Researcher: The target is a TonB C-terminal domain-containing protein from Chitinophagaceae, possibly just one domain of it. The site is a patch of beta strands and neighbouring loops, and the binder is a 92-residue minibinder.

Target sequence: MKTFLLSILLLGCLSQVSAQNLSVPAEFPGGENAWSHYLDTSFNRQLIISQSTKKDIERFGRTQRVQYSFGIMQDGSIGIITIEGQVSQSIRNEINRVLRTAPKWTPATVNGSPVVYRKKQVSIFTLE

Starting binder: DLSLYENNWSLNAKEIDEETGEEKERDYVYTVHFIYDPKKKKILSEQIIYVSVDGKPVTKLTKEQAEALLKYARADLKKDLKVEEAERRLQQ

Backbone model:
Amino acid sequence: MKTFLLSILLLGCLSQVSAQNLSVPAEFPGGENAWSHYLDTSFNRQLIISQSTKKDIERFGRTQRVQYSFGIMQDGSIGIITIEGQVSQSIRNEINRVLRTAPKWTPATVNGSPVVYRKKQVSIFTLE
Amino acid sequence: DLSLYENNWSLNAKEIDEETGEEKERDYVYTVHFIYDPKKKKILSEQIIYVSVDGKPVTKLTKEQAEALLKYARADLKKDLKVEEAERRLQQ
């Protein structure tokens, strides 16, 4: 009796697992805290300030909140980088540089297979 | 091959404060995950992972709030699908 019921439960569990897609997001080496630290320390913020024009400050203000996205490919490399809206050229250059120079990520998986993962990020920059 | 999309945005919205009747600005930050099948051109899964309002995590959304968020996230996903197609071509 008990052994038969246990077999039924195992079949039910297997059916549920096979019906679901199990996803694991991509991970920067050292995790989310390391990723935050990498961003905090890697942007050349003095260069952004020095390259900001008076016109940039008039358009964007003294600080700019920038939303951007990037692909983390199946091999952990960085794919296409998309920046939302208008930004100064120095901010655009720095986002591209910092993302492209990052160490290799652990790729995302779905059901154990590597997939492309598109991550979105927000960063705040001072223009003066 | 399936793809995993993180839609992690902020939204500034103007709302009426029910207690005071005054218009109030609120900042929403959210994370939604999509699993997408490019062969079937279908979203297989939509999950709201995280929401905060003015920096405070939210444990409950109304049905209306959740659907509005997902509608916004789906619209933004369409932009990501175009980029994902370009990335697949680069790998071939």
């Amino acid at each position: 009796m008990k052994t038969f019921l246990l077999s039924i439960l195992l079949l039910g569990c297997l059916s549920q697992v096979s019906a679901q897609n199990l996803s694991v997001p991509a991970e920067f080496p050292g995790g989310e805290n390391a990723w935050s630290h990498y961003l905090d320390t890697s942007f050349n913020r003095q260069l952004i300030i020095s390259q900001s024009t008076k016109k940039d400050i008039e358009r964007f203000g003294r600080t700019q909140r920038v939303q951007y996205s990037f692909g983390i490919m199946q091999d952990g490399s960085i794919g296409i980088i998309t920046i939302e809206g208008q930004v100064s050229q120095s901010i655009r250059n720095e986002i591209n540089r910092v993302l492209r120079t990052a160490p290799k990520w652990t790729p995302a998986t779905v059901n154990g297979s590597p997939v492309v993962y598109r991550k979105k990020q927000v960063s705040i920059f001072t223009l003066e | 091959d399936l793809s995993l999309y993180e839609n992690n945005w902020s939204l500034n919205a103007k709302e009426i404060d029910e207690e005071t009747g005054e218009e109030k600005e609120r900042d929403y930050v959210y994370t939604v995950h999509f699993i997408y099948d490019p062969k079937k051109k279908k979203i297989l899964s939509e999950q709201i992972i995280y929401v905060s309002v003015d920096g405070k995590p939210v444990t409950k959304l109304t049905k209306e709030q959740a659907e509005a968020l997902l509608k916004y996230a789906r619209a933004d996903l369409k932009k990501d699908l175009k980029v994902e197609e370009a990335e697949r071509r680069l790998q071939q």

Modeller: All structures and outcomes here are computed, and none has experimental support. In the starting model, the binder's first strand pairs with the target's backbone at Val116 and Arg118. Its second strand meets the target's Asn21 and Pro25, and its helix lies against the target's Ile80, Arg118 and Lys120.

Researcher: What does the binder substitution p.Asp76Thr do to the predicted strength of the complex?

Modeller: Nothing notable, so the starting design stays. Asp76, in the helix, forms a salt bridge with the target's Lys120, whereas neutral threonine only grazes it as the binder resettles. That bridge seems dispensable, perhaps because the binder's Asp80 also pairs with Lys120.

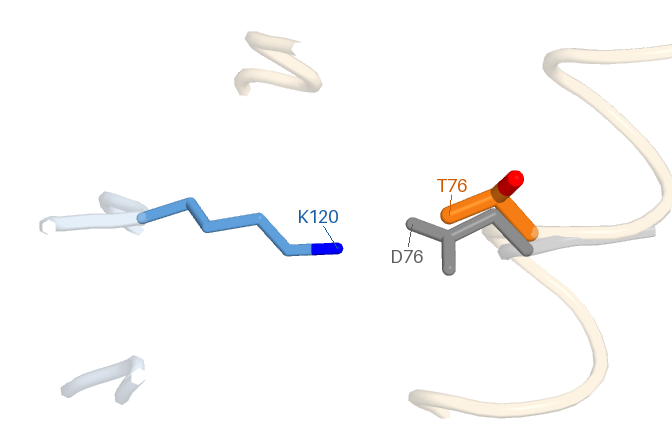
The p.Asp76Thr substitution beside the target's Lys120, with the old side chain gray, the new one orange and target residues blue. The close-ups each come from a single predicted structure, whose polar contacts are dashed; a bond that most other predictions lack is treated as absent in the text.

Researcher: Should p.Leu44His/p.Lys79Tyr/p.Glu87Thr be considered a downgrade from the best design so far?

Modeller: No, a lateral move in the predictions, and it is not kept. Position 44 still brushes the target's Asn21, and Tyr79 now brushes its Glu84. Thr87 stays against the target's Ile80 but loses glutamate's hydrogen bond there, its Met73 contact and its salt bridge to Arg118. New hydrogen bonds to the backbone of the target's Ile8, Gly12 and Cys13 may compensate.

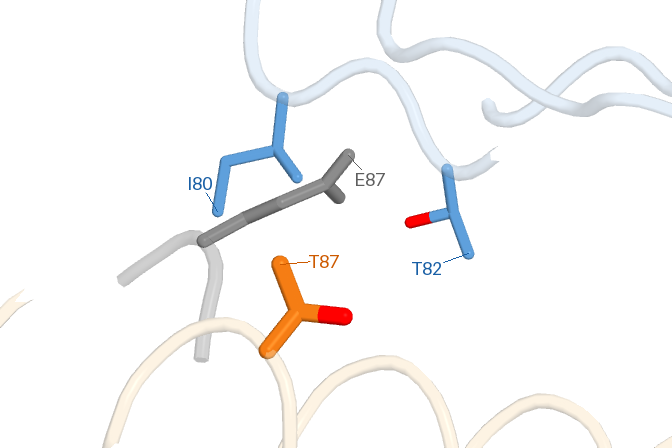
The p.Glu87Thr substitution with the target's Ile80 and Thr82.

Researcher: Would one anticipate p.Glu6Asp/p.Asn8Asp/p.His33Asn to bind less well?

Modeller: Yes, weaker binding is predicted, with no reliable placement of the binder. Glu6, in the first strand, hydrogen-bonds to the target's Tyr117 and forms a salt bridge with Lys119, and shorter aspartate may not reach. Asn8 had only skimmed the target's Lys120, while His33 rested on its Pro25. Any of these changes could be responsible.

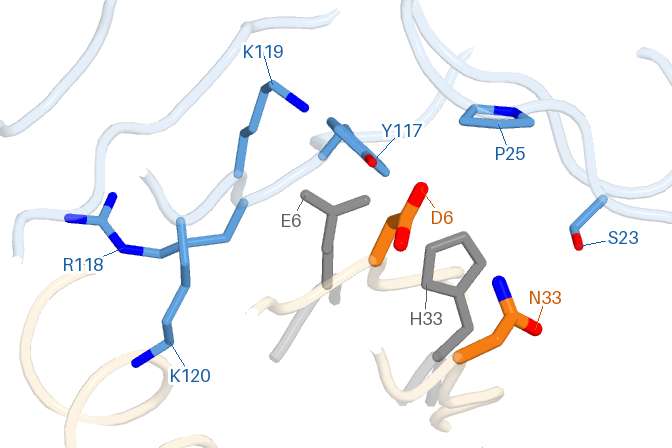
The p.Glu6Asp and p.His33Asn substitutions with the target's Ser23, Pro25 and Tyr117 through Lys120.

Researcher: How would p.Trp9Val/p.His33Gly/p.Gln91Glu change the interaction?

Modeller: It is predicted to weaken it, leaving the binding arrangement uncertain. Trp9 lies against the target's Gln67 and Lys120, a surface valine could hardly cover, and glycine has no side chain to offer Pro25. Gln91 had touched the target's Met73 and hydrogen-bonded to Gln74. Losing the two rings is a plausible cause, though not an isolated one.

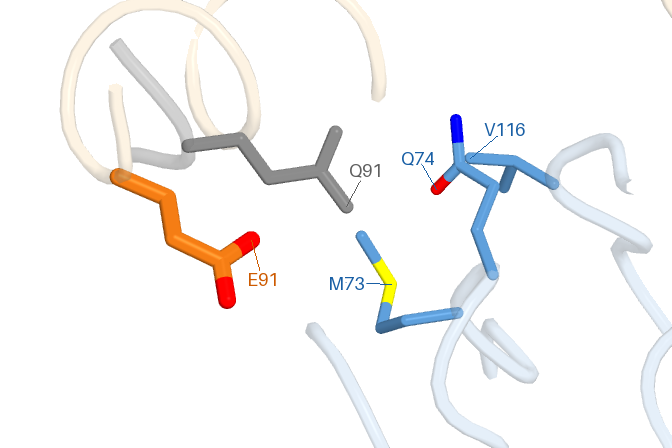
The p.Gln91Glu substitution with the target's Met73, Gln74 and Val116.

Researcher: How is the favourability of binding affected by p.Asp76Glu?

Modeller: It is essentially unaffected in the model, so Asp76 stays. Glutamate keeps the charge, but the binder shifts and the longer side chain finds no lasting partner. Again, losing this bridge to the target's Lys120 appears to cost little.

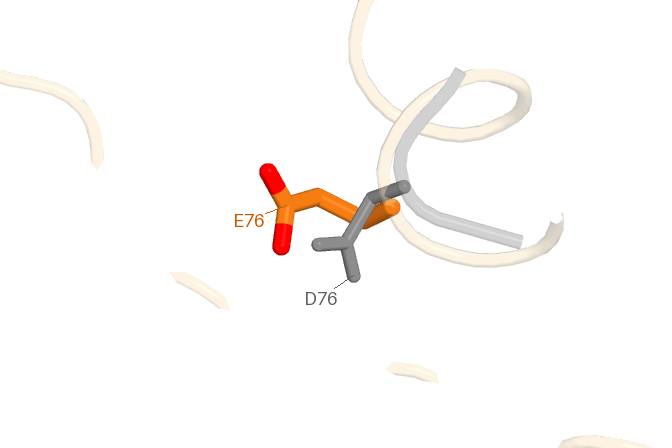
The p.Asp76Glu substitution, with no target residue near enough to draw.

Researcher: True or false: with p.Glu6Tyr/p.Asp76Trp/p.Glu87Met, the binder no longer binds as well.

Modeller: True, it is predicted to bind less well, and its position is unresolved. The replaced acids formed salt bridges with the target's Lys119, Lys120 and Arg118 respectively. Uncharged side chains probably suit this basic strand poorly. Since positions 76 and 87 have tolerated other changes, Glu6 is a suspect, but so is tryptophan's bulk.

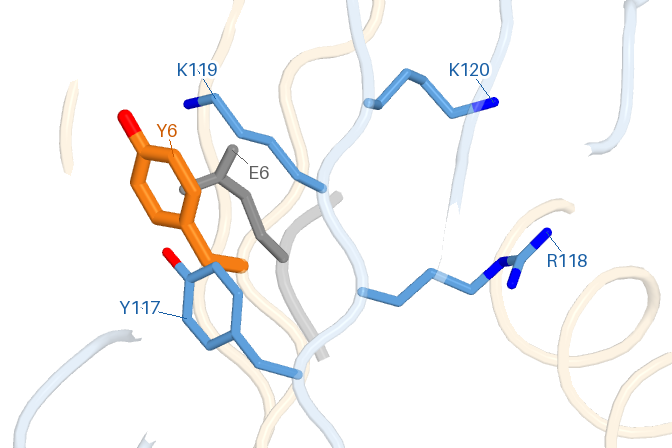
The p.Glu6Tyr substitution with the target's Tyr117, Arg118, Lys119 and Lys120.

Researcher: What does p.Ile35Tyr do to the strength of the complex?

Modeller: It weakens it greatly in the prediction, and no dependable complex emerges. Ile35, in the second strand, sits against the target's Asn21. Tyrosine's long, rigid ring may not fit beside that loop.

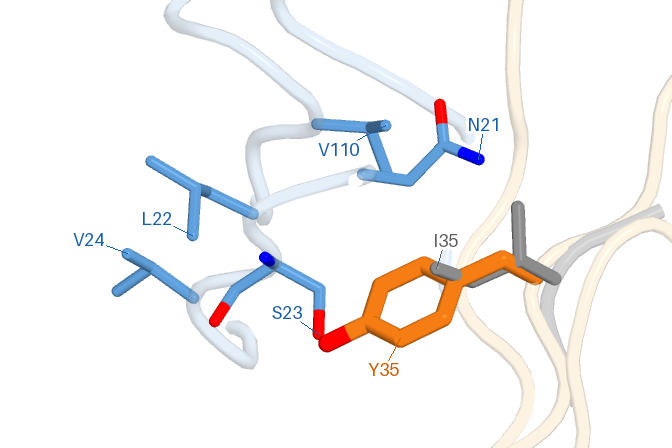
The p.Ile35Tyr substitution with the target's Asn21 through Val24 and Val110.

Researcher: Should p.Tyr5His count as a downgrade?

Modeller: No, a large predicted upgrade, and it becomes the best design so far. Both rings, in the first strand, lie against the target's Arg118, so the contacts alone don't explain the gain. The binder does shift, and the smaller ring may let it seat better.

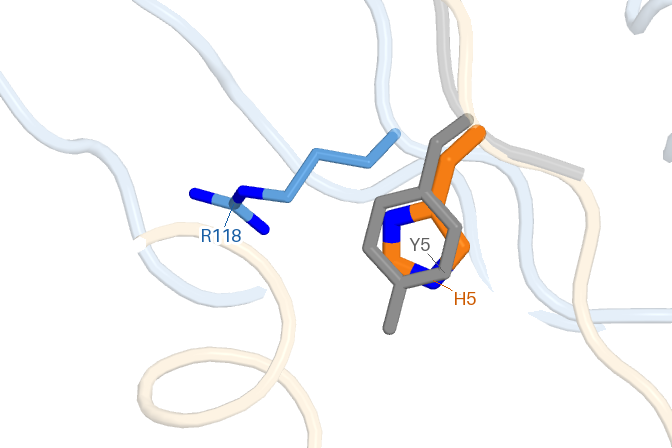
The p.Tyr5His substitution with the target's Arg118.

Researcher: Building on His5, would one expect p.Leu4Asp/p.Gln47Tyr/p.Gln91Thr to bind less well?

Modeller: Yes, much weaker binding is expected, without a trustworthy placement. Leu4 nestles against the target's Ser23 and Tyr117 while its backbone pairs with Val116 and Arg118. Burying a charge there is the likeliest problem, though not separately shown. Gln47 had no regular partner, and Gln91 met the target's Met73 and Gln74.

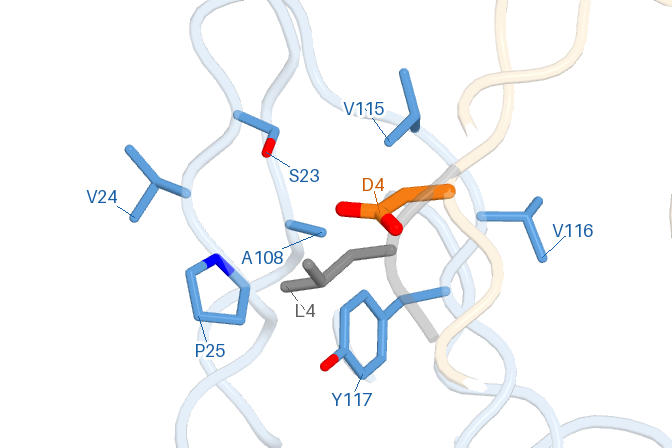
The p.Leu4Asp substitution amid the target's Ser23, Val24, Pro25, Ala108, Val115, Val116 and Tyr117.

Researcher: How would p.Leu2Phe/p.Ile35Val/p.Asp80Tyr change the interaction?

Modeller: It would weaken it sharply, according to the model. Phe2, like leucine, makes only glancing contacts. Val35 keeps the target's Val110 but loses Asn21. Tyr80 meets the target's Ser69, giving up aspartate's contact with Arg118 and salt bridge with Lys120. The helix also loses contacts through Val83 and Glu87, so it may be displaced, though no single substitution can be blamed.

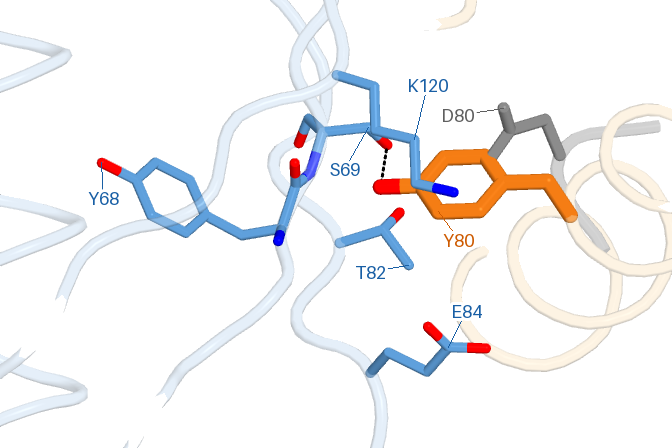
The p.Asp80Tyr substitution with the target's Tyr68, Ser69, Thr82, Glu84 and Lys120.

Researcher: How is the favourability of binding affected by p.Asp1Glu/p.Leu4Val/p.Ser45Thr?

Modeller: The prediction is about level, so these are not adopted. Glu1 turns a passing contact with the target's Gln74 into a hydrogen bond, and position 45 stays marginal. Val4 loses the target's Ser23 but keeps Tyr117 and the backbone pairing. A smaller hydrophobic residue seems acceptable there, at least in this combination.

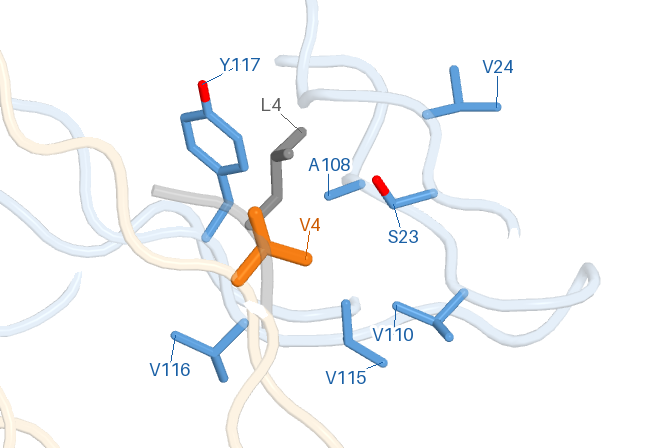
The p.Leu4Val substitution amid the target's Ser23, Val24, Ala108, Val110, Val115, Val116 and Tyr117.

Researcher: True or false: with p.Tyr28Phe/p.Pro38Glu/p.Ala66Glu, the binder no longer binds as well.

Modeller: False; it is predicted to bind better, and this becomes the best design so far. None of these positions, in the second strand, a loop and the helix, holds a contact with the target before or after, so the effect is presumably indirect. As the binder readjusts, its Asn8 hydrogen-bonds to the backbone of the target's Lys120 and its Glu84 forms a salt bridge with Arg118. The binder's Asp80 and Val83 leave that arginine, and Val83 also leaves the target's Ile80.

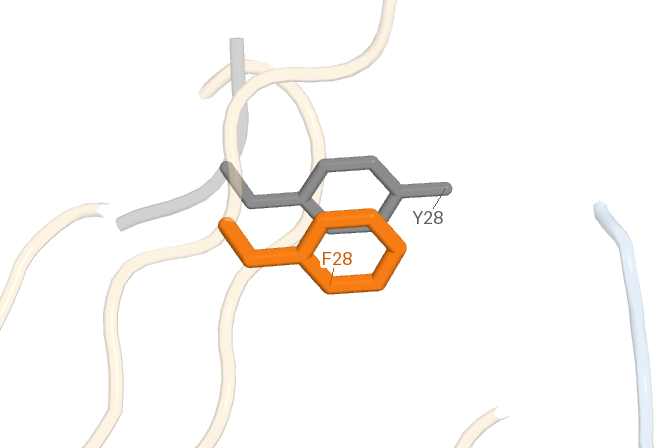
The p.Tyr28Phe substitution, with no target residue near enough to draw.

Researcher: On that background, what does p.Leu2Glu do to the strength of the complex?

Modeller: It weakens it greatly in the model. Both side chains lightly touch the target's Val110, Val115 and Val116, but a charge probably sits badly among those valines. The binder moves, and its Trp9, further along the strand, loses the target's Gln67.

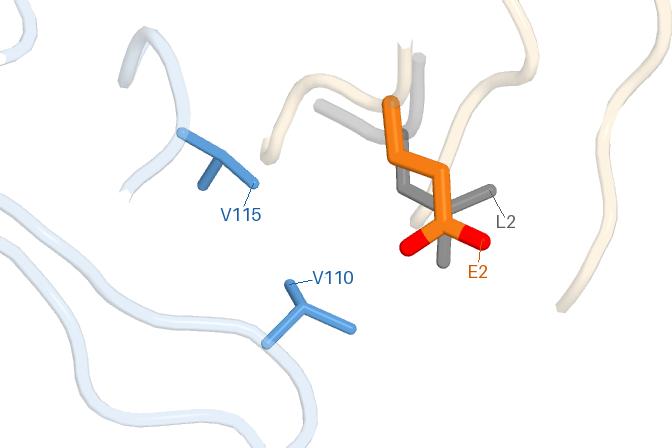
The p.Leu2Glu substitution with the target's Val110 and Val115.

Researcher: Is p.Glu19Asp/p.Ile35Asp/p.Leu61Val a downgrade?

Modeller: Yes, a large predicted downgrade, with no convincing bound arrangement. Loop residues Glu19 and Leu61 had no persistent target contacts, whereas Ile35 fitted against the target's Asn21, Ser23 and Val110. Aspartate there is the natural suspect, as it trades nonpolar surface for charge, though the other changes may contribute.

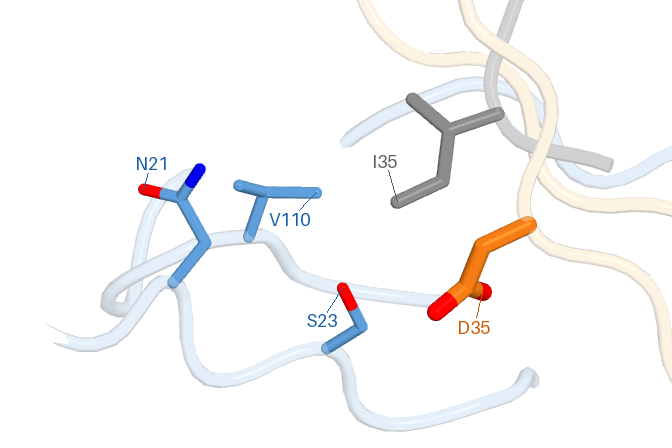
The p.Ile35Asp substitution with the target's Asn21, Ser23 and Val110.

Researcher: Would one anticipate p.Glu84Thr to bind less well?

Modeller: Yes, weaker binding is predicted. Threonine in the binder's helix still touches the target's Arg118 but cannot form glutamate's salt bridge. Contacts also rearrange elsewhere: the binder's Asn8 loses its hydrogen bond, and Val83 and Glu87 leave the target's Thr82. The bridge may help hold the binder in register.

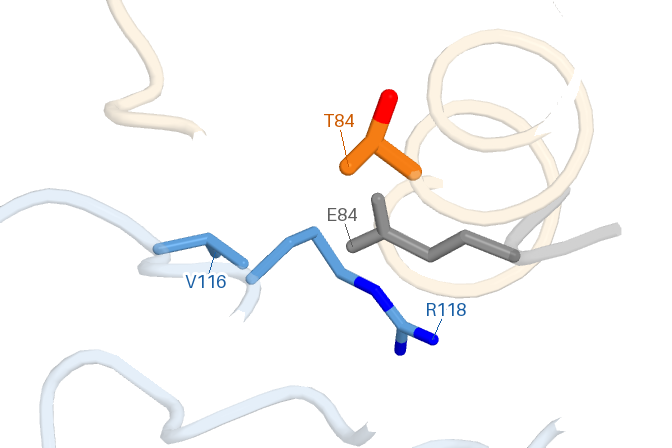
The p.Glu84Thr substitution with the target's Val116 and Arg118.

Researcher: How would p.Gln91Leu change the interaction?

Modeller: It likely wouldn't, by the prediction, and Gln91 stays. In this design the end of the helix only skims the target's Ile80, and leucine does the same, so its hydrophobicity probably has little to act on.

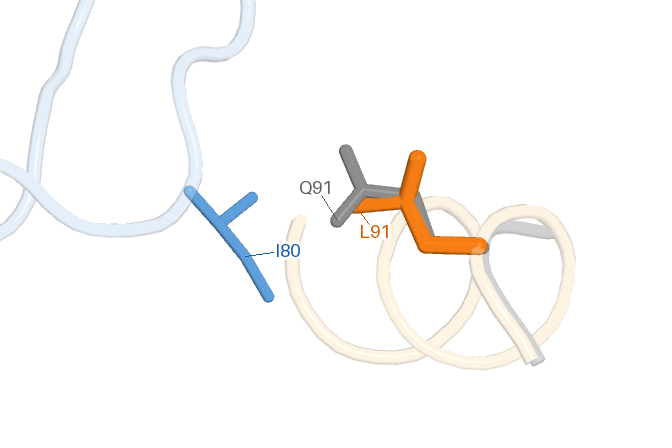
The p.Gln91Leu substitution with the target's Ile80.

Researcher: How is the favourability of binding affected by p.His5Tyr/p.Glu19Met/p.Lys79Glu?

Modeller: It goes down steeply in the model, even though Tyr5 adds a hydrogen bond to the target's Arg118. Position 19 remains out of contact. Reversing the charge at 79 removes a salt bridge with the target's Glu84, and the binder's Glu87 loses the target's Ile80. The result agrees with the earlier preference for His5, but this round cannot separate that from the lost bridge.

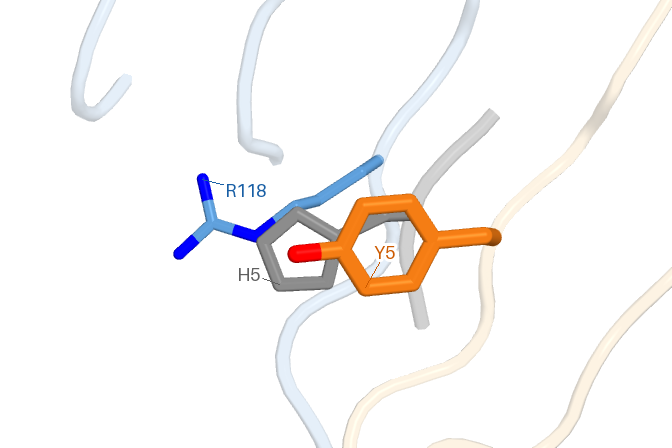
The p.His5Tyr substitution with the target's Arg118.

Researcher: Which design is best overall?

Modeller: The one carrying p.Tyr5His/p.Tyr28Phe/p.Pro38Glu/p.Ala66Glu. Its predicted binding is far better than the starting design's, and its interface is modelled with confidence.

Final binder: DLSLHENNWSLNAKEIDEETGEEKERDFVYTVHFIYDEKKKKILSEQIIYVSVDGKPVTKLTKEQEEALLKYARADLKKDLKVEEAERRLQQ

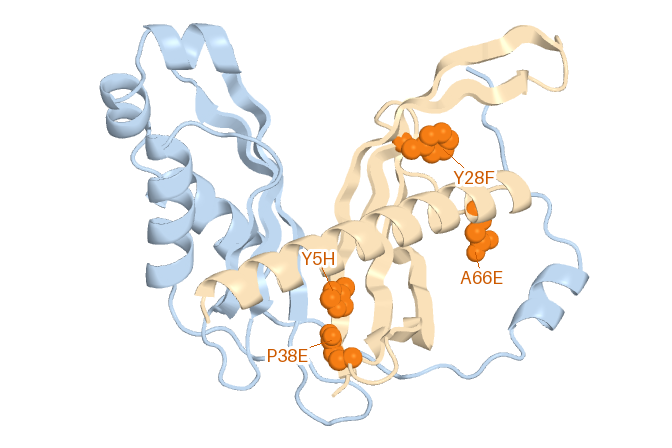
The whole final complex, with the target pale blue, the binder pale orange and side chains that differ from the start as orange spheres.

Researcher: What does this target want from a binder?

Modeller: The predictions favour a strand that pairs with the target's backbone at Val116, Arg118 and Lys120. Along that binder strand, they favour leucine at 2, leucine or perhaps valine at 4, and histidine over tyrosine at 5. In the second strand, they favour compact, hydrophobic Ile35. Glu6, Trp9 and His33 look worth keeping, although the evidence comes only from combined substitutions.

In the helix, they favour the binder's Glu84 facing the target's Arg118 and, less certainly, Asp80 facing Lys120 and Lys79 facing the target's Glu84. Binder positions 76 and 91 look tolerant, while Phe28, Glu38 and Glu66 help as a set without contacting the target. The things to avoid are tyrosine at 35, an acid at 2 and probably at 4 or 35, and stripping away the acids that face the target's basic strand.